The surface covered by the binder, on a DUF2018 domain-containing protein from Helicobacter, comprised an N-terminal loop and two helical stretches bearing both hydrophobic and charged side chains. The binder was a 119-residue nanobody, and residues were numbered sequentially along each chain, not by an antibody scheme. All structures and effects were computed, and none was measured experimentally.

Target sequence: MDHIFEGLPQDKWTEIVLNASHSSSSVELRRILERLAAMEILLEKRLGETWEEELQYLLSSEEVSEEIHTHTQNLAIESMGNILTQNE

Starting nanobody: ELQLVESGGGLVQAGGSLTVSCAASGDLSGIFSMGWSRQAPGKERELVAEIIFGGYIKYADTVKGRFTISRDNAKNTLYLQMNSLKPEDTAMYYCAALTKRGGGVQDHWGQGTQVTVSG

The two are predicted to dock like this:
Amino acid sequence: MDHIFEGLPQDKWTEIVLNASHSSSSVELRRILERLAAMEILLEKRLGETWEEELQYLLSSEEVSEEIHTHTQNLAIESMGNILTQNE
Amino acid sequence: ELQLVESGGGLVQAGGSLTVSCAASGDLSGIFSMGWSRQAPGKERELVAEIIFGGYIKYADTVKGRFTISRDNAKNTLYLQMNSLKPEDTAMYYCAALTKRGGGVQDHWGQGTQVTVSG
């Protein structure tokens, strides 16, 4: 990727969260926390009590690290859109 | 495919003003950021100004207060209004866009327009 636009999408996301409308950023941050909570509940129901150990194993795996990086970028872009296109 | 074509560069005296334009055409889907970078002889390219989702604008510290980025959505045209120009602003100015599509994040570039500030 060329360096004309400095930073990864997640770096841009961080700047927007810190500098955009406090109301819009707060709504999005709450949404993210609620989604994470729901995903953890689902993982525990589907994988059982070892789900966190399985997640940590995945996070340490070189095999999926590029996929995690790409998905992180997509989530950041979607989240920036949620913050910047809200009517406030 | 997305095409970006810059225009409006030229020679201007120090203290003067100039507007450069970037016309976007072709496949405009997935654009989430547009902006301007510049490259002076012997230096690395640097971000000048960026608009994210049409709602968040970022400027390099060196141009803040003097340059204004804007977009005309009806014309699919990005503008950079440059005021109080200095010799240090001399550079090739590039329009760029970031898209998110099925294959991930991609950057797209125009060919550049030269801005030369004398005096």
């Amino acid at each position: 990727m060329d360096h004309i636009f400095e930073g990864l999408p997640q770096d841009k996301w961080t700047e927007i969260v810190l500098n955009a409308s406090h109301s819009s950023s707060s709504v999005e941050l709450r949404r993210i926390l609620e989604r994470l909570a729901a995903m953890e509940i689902l993982l525990e129901k589907r994988l059982g009590e070892t789900w966190e150990e399985e997640l940590q194993y995945l996070l340490s795996s070189e095999e999926v690290s590029e996929e995690i990086h790409t998905h992180t970028q997509n989530l950041a872009i979607e989240s920036m859109g949620n913050i910047l296109t809200q009517n406030e | 495919e997305l095409q970006l074509v810059e225009s409006g560069g030229g020679l201007v005296q120090a203290g003067g003003s100039l507007t450069v334009s970037c016309a976007a055409s072709g496949d405009l889907s997935g654009i989430f950021s547009m902006g301007w970078s510049r490259q002076a002889p012997g230096k690395e390219r640097e971000l000048v100004a960026e608009i994210i989702f049409g709602g968040y604008i970022k400027y390099a510290d060196t141009v803040k207060g003097r340059f204004t980025i804007s977009r005309d959505n009806a014309k699919n045209t990005l503008y950079l209004q440059m005021n109080s120009l200095k010799p240090e602003d001399t550079a090739m100015y590039y329009c760029a866009a970031l898209t998110k599509r099925g294959g991930g994040v991609q950057d797209h570039w125009g060919q550049g327009t030269q801005v030369t500030v004398s005096g």

In the starting model, nanobody Leu47, Glu50, Ala96 and Leu98 surrounded Phe5 in the target loop. Nanobody Phe32, Ile52, Phe53 and Tyr56 covered a helical patch that included target Ile16, Ile77, Met80 and Leu84. Nanobody Glu50 and Lys58 formed salt bridges with target Lys12 and Glu15, respectively. Each step applied one or two replacements to the best design so far, termed the baseline.

In step 1, the Phe53Leu variant was predicted to bind about as tightly as the baseline. In CDR2, Phe53 had rested against target Ile77, Met80, Gly81 and Leu84, whereas the smaller leucine reached only Met80 and Leu84. Nanobody Phe32 gained contact with target Pro9 and Lys12, possibly compensating, and nanobody Lys100 shifted from target Asn74 to Gln73. Phe53 was retained.

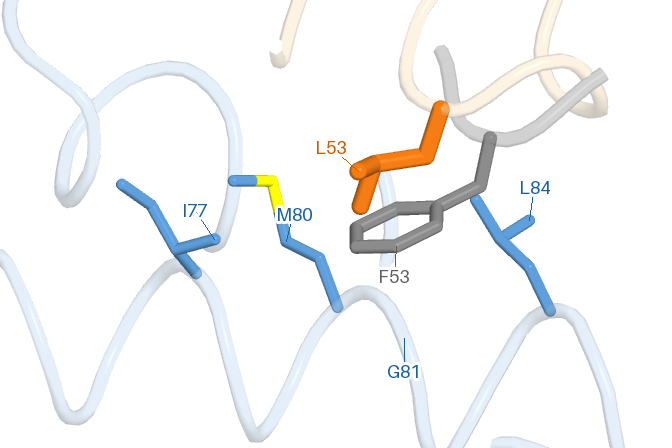
Phe53Leu, with the old side chain in gray, the new one in orange, and target Ile77, Met80, Gly81 and Leu84 in blue. These views use one predicted model apiece and draw its polar contacts as dashes; only those that persist from model to model count as bonds in the text.

After Ser33Ile in step 2, the nanobody was expected to bind much as before. The CDR1 serine had only grazed target Phe5, while isoleucine lay against both Phe5 and Lys12. The contacts did not explain why this extra packing brought no benefit, and the baseline was unchanged.

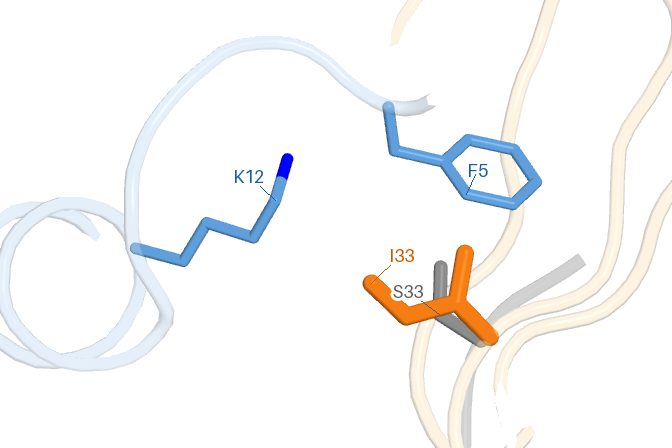
Ser33Ile beside target Phe5 and Lys12.

In step 3, Leu98Gln + Lys100Ile appeared neutral for modelled binding. In CDR3, glutamine preserved the leucine's contact with target Phe5 and added a hydrogen bond to target Lys12. Isoleucine kept the lysine's contact with target Ile77 but lost Asn74. Gain and loss may have cancelled, and neither replacement was kept.

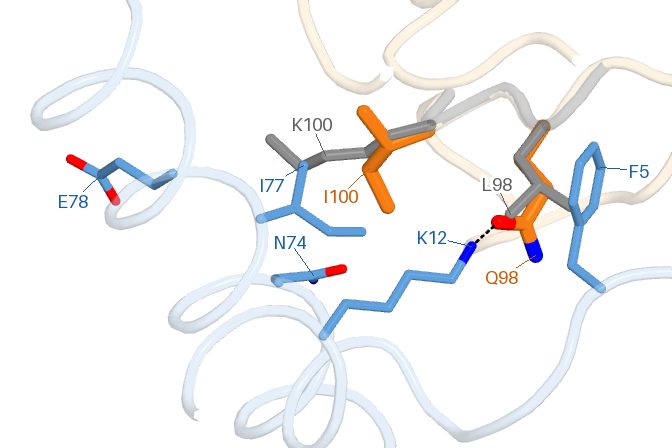
Leu98Gln + Lys100Ile with target Phe5, Lys12, Asn74, Ile77 and Glu78.

The nanobody carrying Gly35Arg + Leu98Val, in step 4, fell far short of the baseline in predicted binding. Gly35 had lain at the edge of target Phe5, with Leu98 against the same residue. The variant could not be placed reliably on the target, so its contacts were unknown. A bulky, charged arginine may have crowded the space around Phe5, although the shorter valine could also have contributed. Both were discarded.

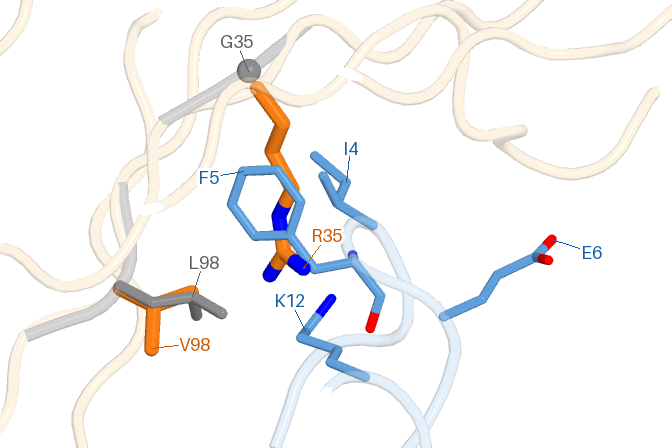
Gly35Arg + Leu98Val laid onto the baseline pose, with target Ile4, Phe5, Glu6 and Lys12.

In step 5, Gly35Leu + Ile52Met was computed to disfavor complex formation strongly. Ile52 had fitted against target Lys12, Ile16 and Leu84, and again no dependable binding geometry emerged. Both variants that enlarged Gly35 had fared badly, which suggested a lack of room near target Phe5 regardless of charge. Neither isolated that position, however, and exchanging the branched isoleucine for a flexible methionine may have had its own cost. The pair was rejected.

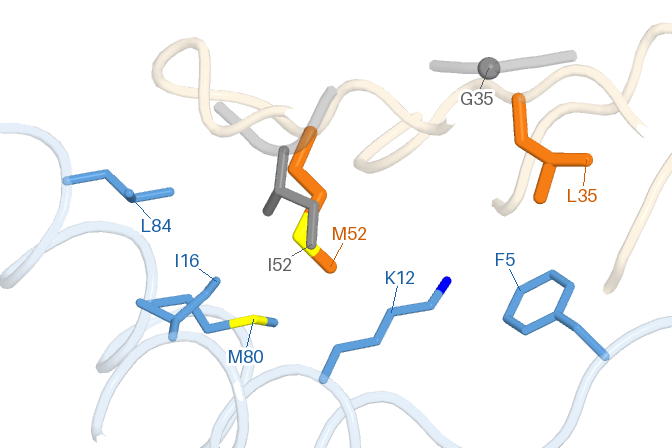
Gly35Leu + Ile52Met with target Phe5, Lys12, Ile16, Met80 and Leu84.

Step 6 set the Val105Ile variant against the baseline, and their predicted binding was essentially indistinguishable. The CDR3 valine had touched target Met1, whereas isoleucine met target Gln73 and Ile77. This looked like an exchange of comparable contacts, and Val105 stayed.

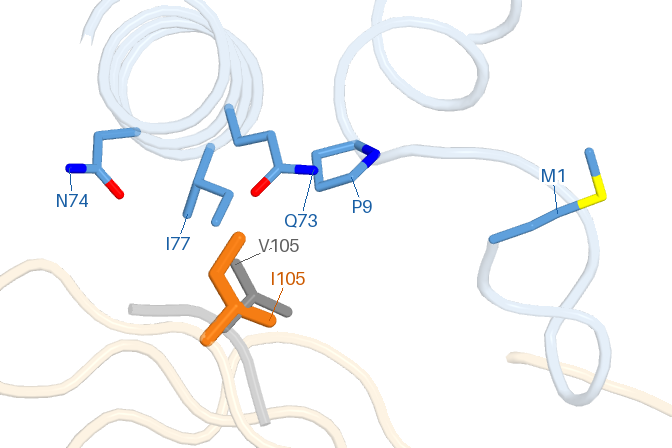
Val105Ile with target Met1, Pro9, Gln73, Asn74 and Ile77.

In step 7, the Phe32Trp + Asp107Gly variant was predicted to bind more tightly than the baseline. In CDR1, tryptophan kept the phenylalanine's contacts with target Ile77 and Met80 and extended to Pro9 and Lys12, so its larger ring spanned both helical stretches. In CDR3, Asp107 had placed a negative charge near target Asp2, while glycine only brushed Asp2 and Ile4. Broader packing, relief of repulsion or both could have accounted for the gain. This variant became the baseline.

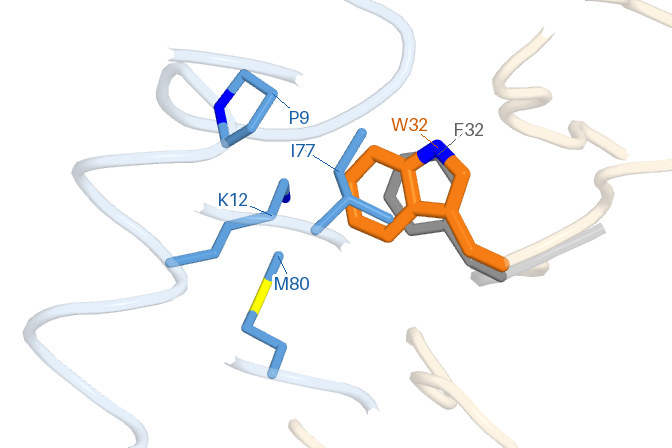
Phe32Trp with target Pro9, Lys12, Ile77 and Met80.

After Ser33Ile + Lys58Val in step 8, computed binding remained about the same. Isoleucine again met target Phe5 and Lys12, but valine gave up the salt bridge from Lys58 to target Glu15 and found no lasting contact of its own. The lost charge pair may have masked a packing benefit. Neither replacement was carried forward.

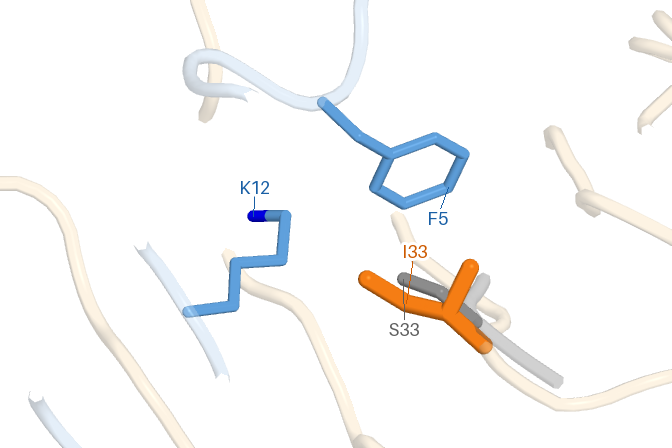
Ser33Ile with target Phe5 and Lys12.

In step 9, Tyr56His + Gly107Asp appeared to compromise modelled binding severely. Tyr56 in CDR2 had hydrogen-bonded to target Glu15 and lain against Glu15, Ile16 and Leu84. The variant's position on the target was uncertain. The smaller histidine may have been unable to serve both roles, and aspartate presumably restored the repulsion with target Asp2, but these effects could not be separated. The baseline stood.

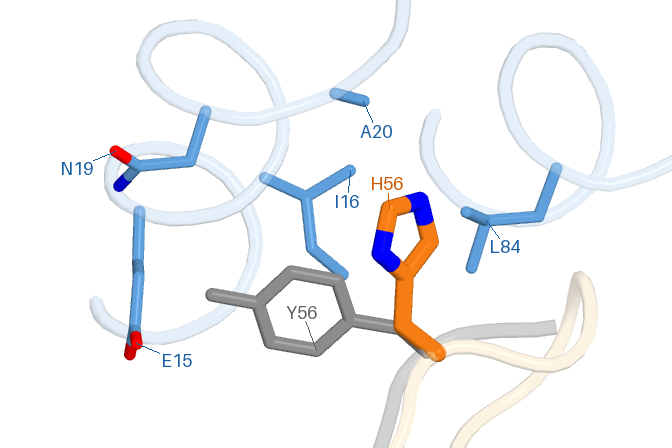
Tyr56His laid onto the baseline pose, with target Glu15, Ile16, Asn19, Ala20 and Leu84.

The nanobody carrying Ser33Val, in step 10, roughly matched the baseline in predicted binding. Serine had made marginal contact with target Phe5, and valine made no consistent contact at all. Hydrophobicity without sufficient reach apparently added nothing, and the replacement was dropped.

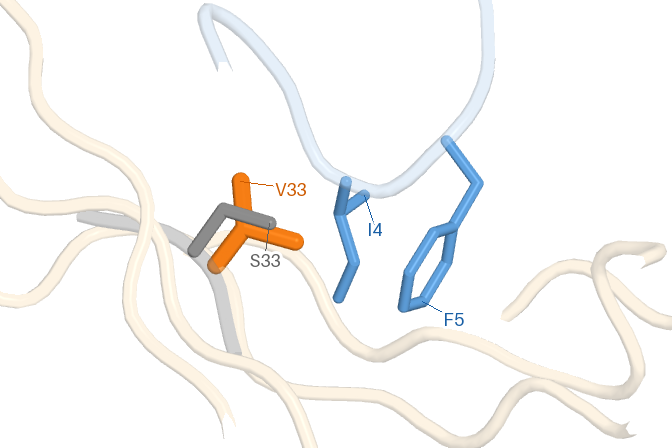
Ser33Val with target Ile4 and Phe5.

In step 11, Ser33Ile + Gly104Leu was computed to favor complex formation. Isoleucine once more supplied the packing against target Phe5 and Lys12 that serine lacked. Position 104 had no stable target contact as either glycine or leucine, but the backbone of neighboring Gly103 gained a hydrogen bond to target Asn74, suggesting that leucine had altered the conformation of CDR3. Because Ser33Ile had been neutral alone on the starting design, the gain could not be assigned to it outright. Both replacements entered the baseline.

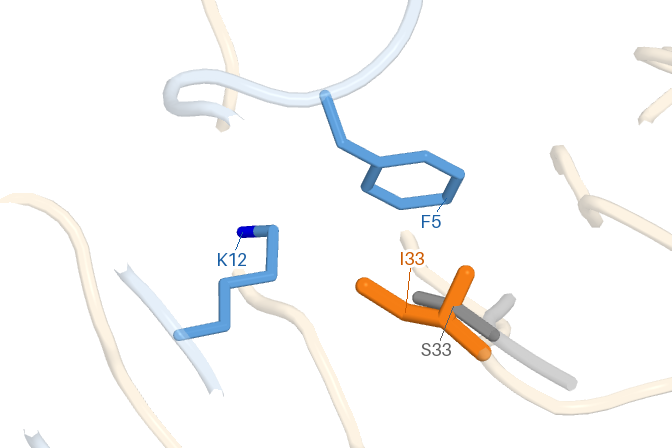
Ser33Ile next to target Phe5 and Lys12.

Step 12 compared the Gly55Ala variant with the baseline and found its predicted binding superior. The CDR2 glycine had made no persistent contact, whereas the alanine methyl group reached target Leu84. It probably extended the hydrophobic cover that nanobody Ile52, Phe53 and Tyr56 gave this residue. The replacement was adopted.

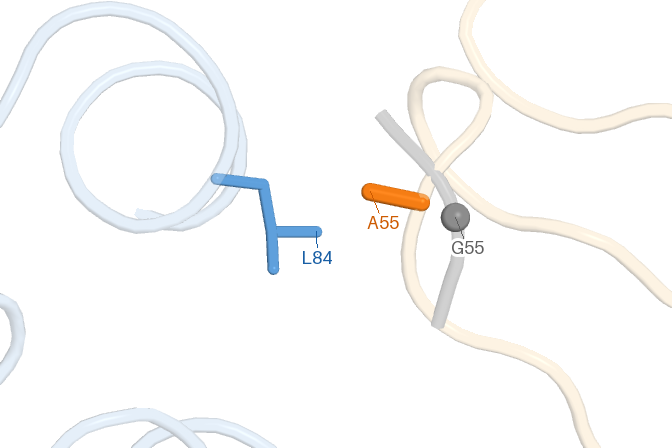
Gly55Ala with target Leu84.

In step 13, the Met34Ile + His108Leu variant was predicted to bind less tightly than the baseline. Before and after, position 34 only skimmed target Phe5 and position 108 only skimmed target Ile4, so the contacts did not explain the loss. An effect on the nanobody's own packing was possible. The pair was not kept.

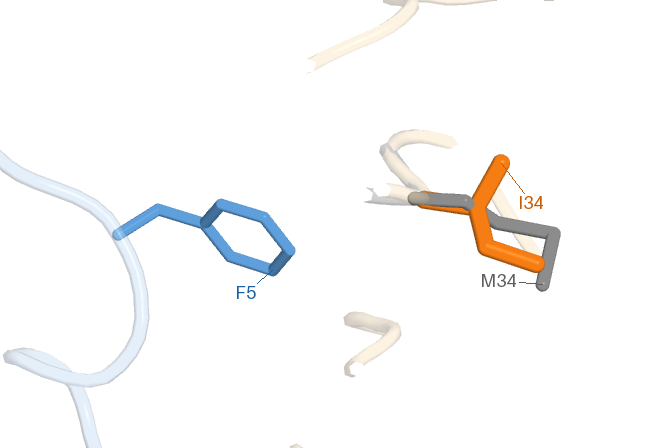
Met34Ile with target Phe5.

After Trp32Phe in step 14, the nanobody was expected to bind more loosely. Phenylalanine retained target Ile77 but lost the tryptophan's contacts with Pro9, Lys12 and Met80. This reversal isolated position 32 and indicated that the larger ring contributed in its own right, probably by bridging the helical stretches. Trp32 was retained.

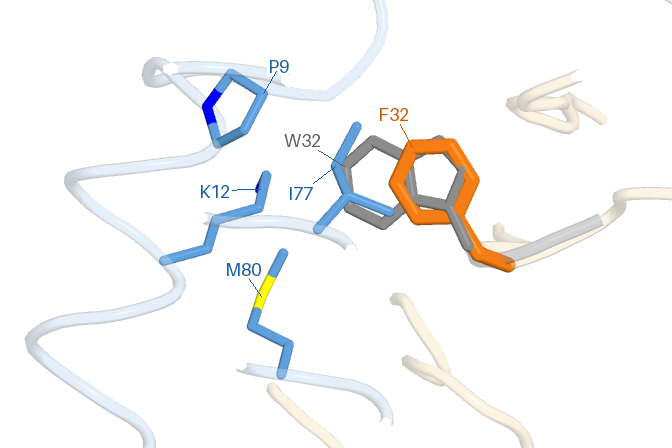
Trp32Phe with target Pro9, Lys12, Ile77 and Met80.

In step 15, Ile33Val appeared to weaken modelled binding. Valine, one carbon smaller, still met target Phe5 but no longer reached Lys12, and a new contact between nanobody Val105 and target Ile77 evidently did not compensate. The reach of isoleucine thus seemed to matter in this background, although it had brought no gain in the starting one. Ile33 stayed.

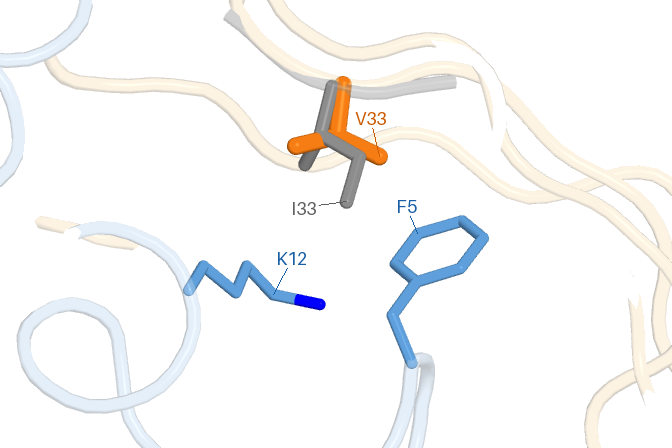
Ile33Val with target Phe5 and Lys12.

The nanobody carrying Trp32Thr + His108Asp, in step 16, greatly underperformed the baseline in predicted binding. Of the tryptophan's partners, threonine kept only target Ile77, while aspartate, like histidine, scarcely reached target Ile4. Nanobody Val105 gained contact with target Ile77, but nanobody Lys100 lost its salt bridge to target Glu78. Removal of the aromatic ring was a plausible cause, although a cost from the added negative charge could not be excluded. Both replacements were rejected.

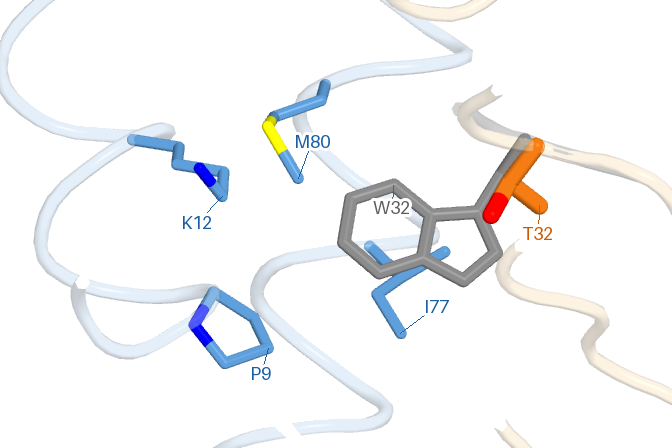
Trp32Thr with target Pro9, Lys12, Ile77 and Met80.

The best design overall was the baseline established in step 12, carrying Phe32Trp + Ser33Ile + Gly55Ala + Gly104Leu + Asp107Gly. It was predicted to bind far better than the starting nanobody, and its interface was modelled with moderate confidence.

Final nanobody: ELQLVESGGGLVQAGGSLTVSCAASGDLSGIWIMGWSRQAPGKERELVAEIIFGAYIKYADTVKGRFTISRDNAKNTLYLQMNSLKPEDTAMYYCAALTKRGGLVQGHWGQGTQVTVSG

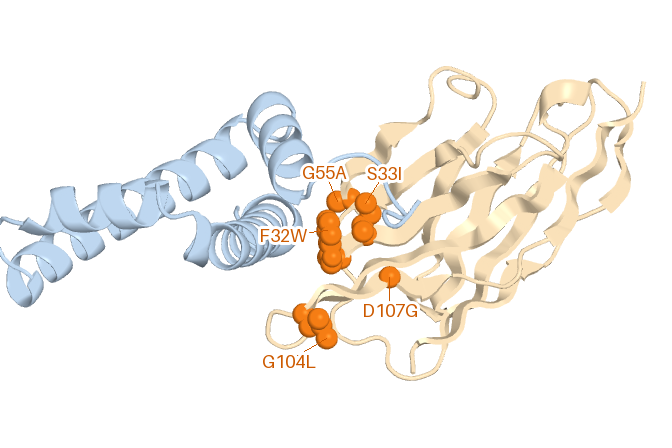
The whole final complex, with the target in pale blue, the nanobody in pale orange and the side chains that differ from the start as orange spheres.

On the target's helices, the predictions favored broad hydrophobic coverage. Tryptophan at nanobody position 32 spanned target Pro9, Lys12, Ile77 and Met80, while nanobody Ile52, Phe53, Ala55 and Tyr56 gathered around target Leu84, with leucine tolerated at 53 in the starting design. At the loop, target Phe5 was enclosed by largely aliphatic nanobody residues, namely Ile33, Leu47, Ala96 and Leu98, with Gly35 apparently leaving room. The favored design also paired nanobody Glu50, Lys58 and Lys100 with the opposite charges of target Lys12, Glu15 and Glu78. Its Tyr56 hydrogen-bonded to target Glu15 and its Gly103 backbone, beside Leu104, to target Asn74.

The predictions argued most directly against shrinking nanobody Trp32 or Ile33. On the less certain evidence of paired replacements, they also disfavored bulky residues at 35, histidine at 56, an acidic residue at 107 near target Asp2, and the changes tried at 34 and 108.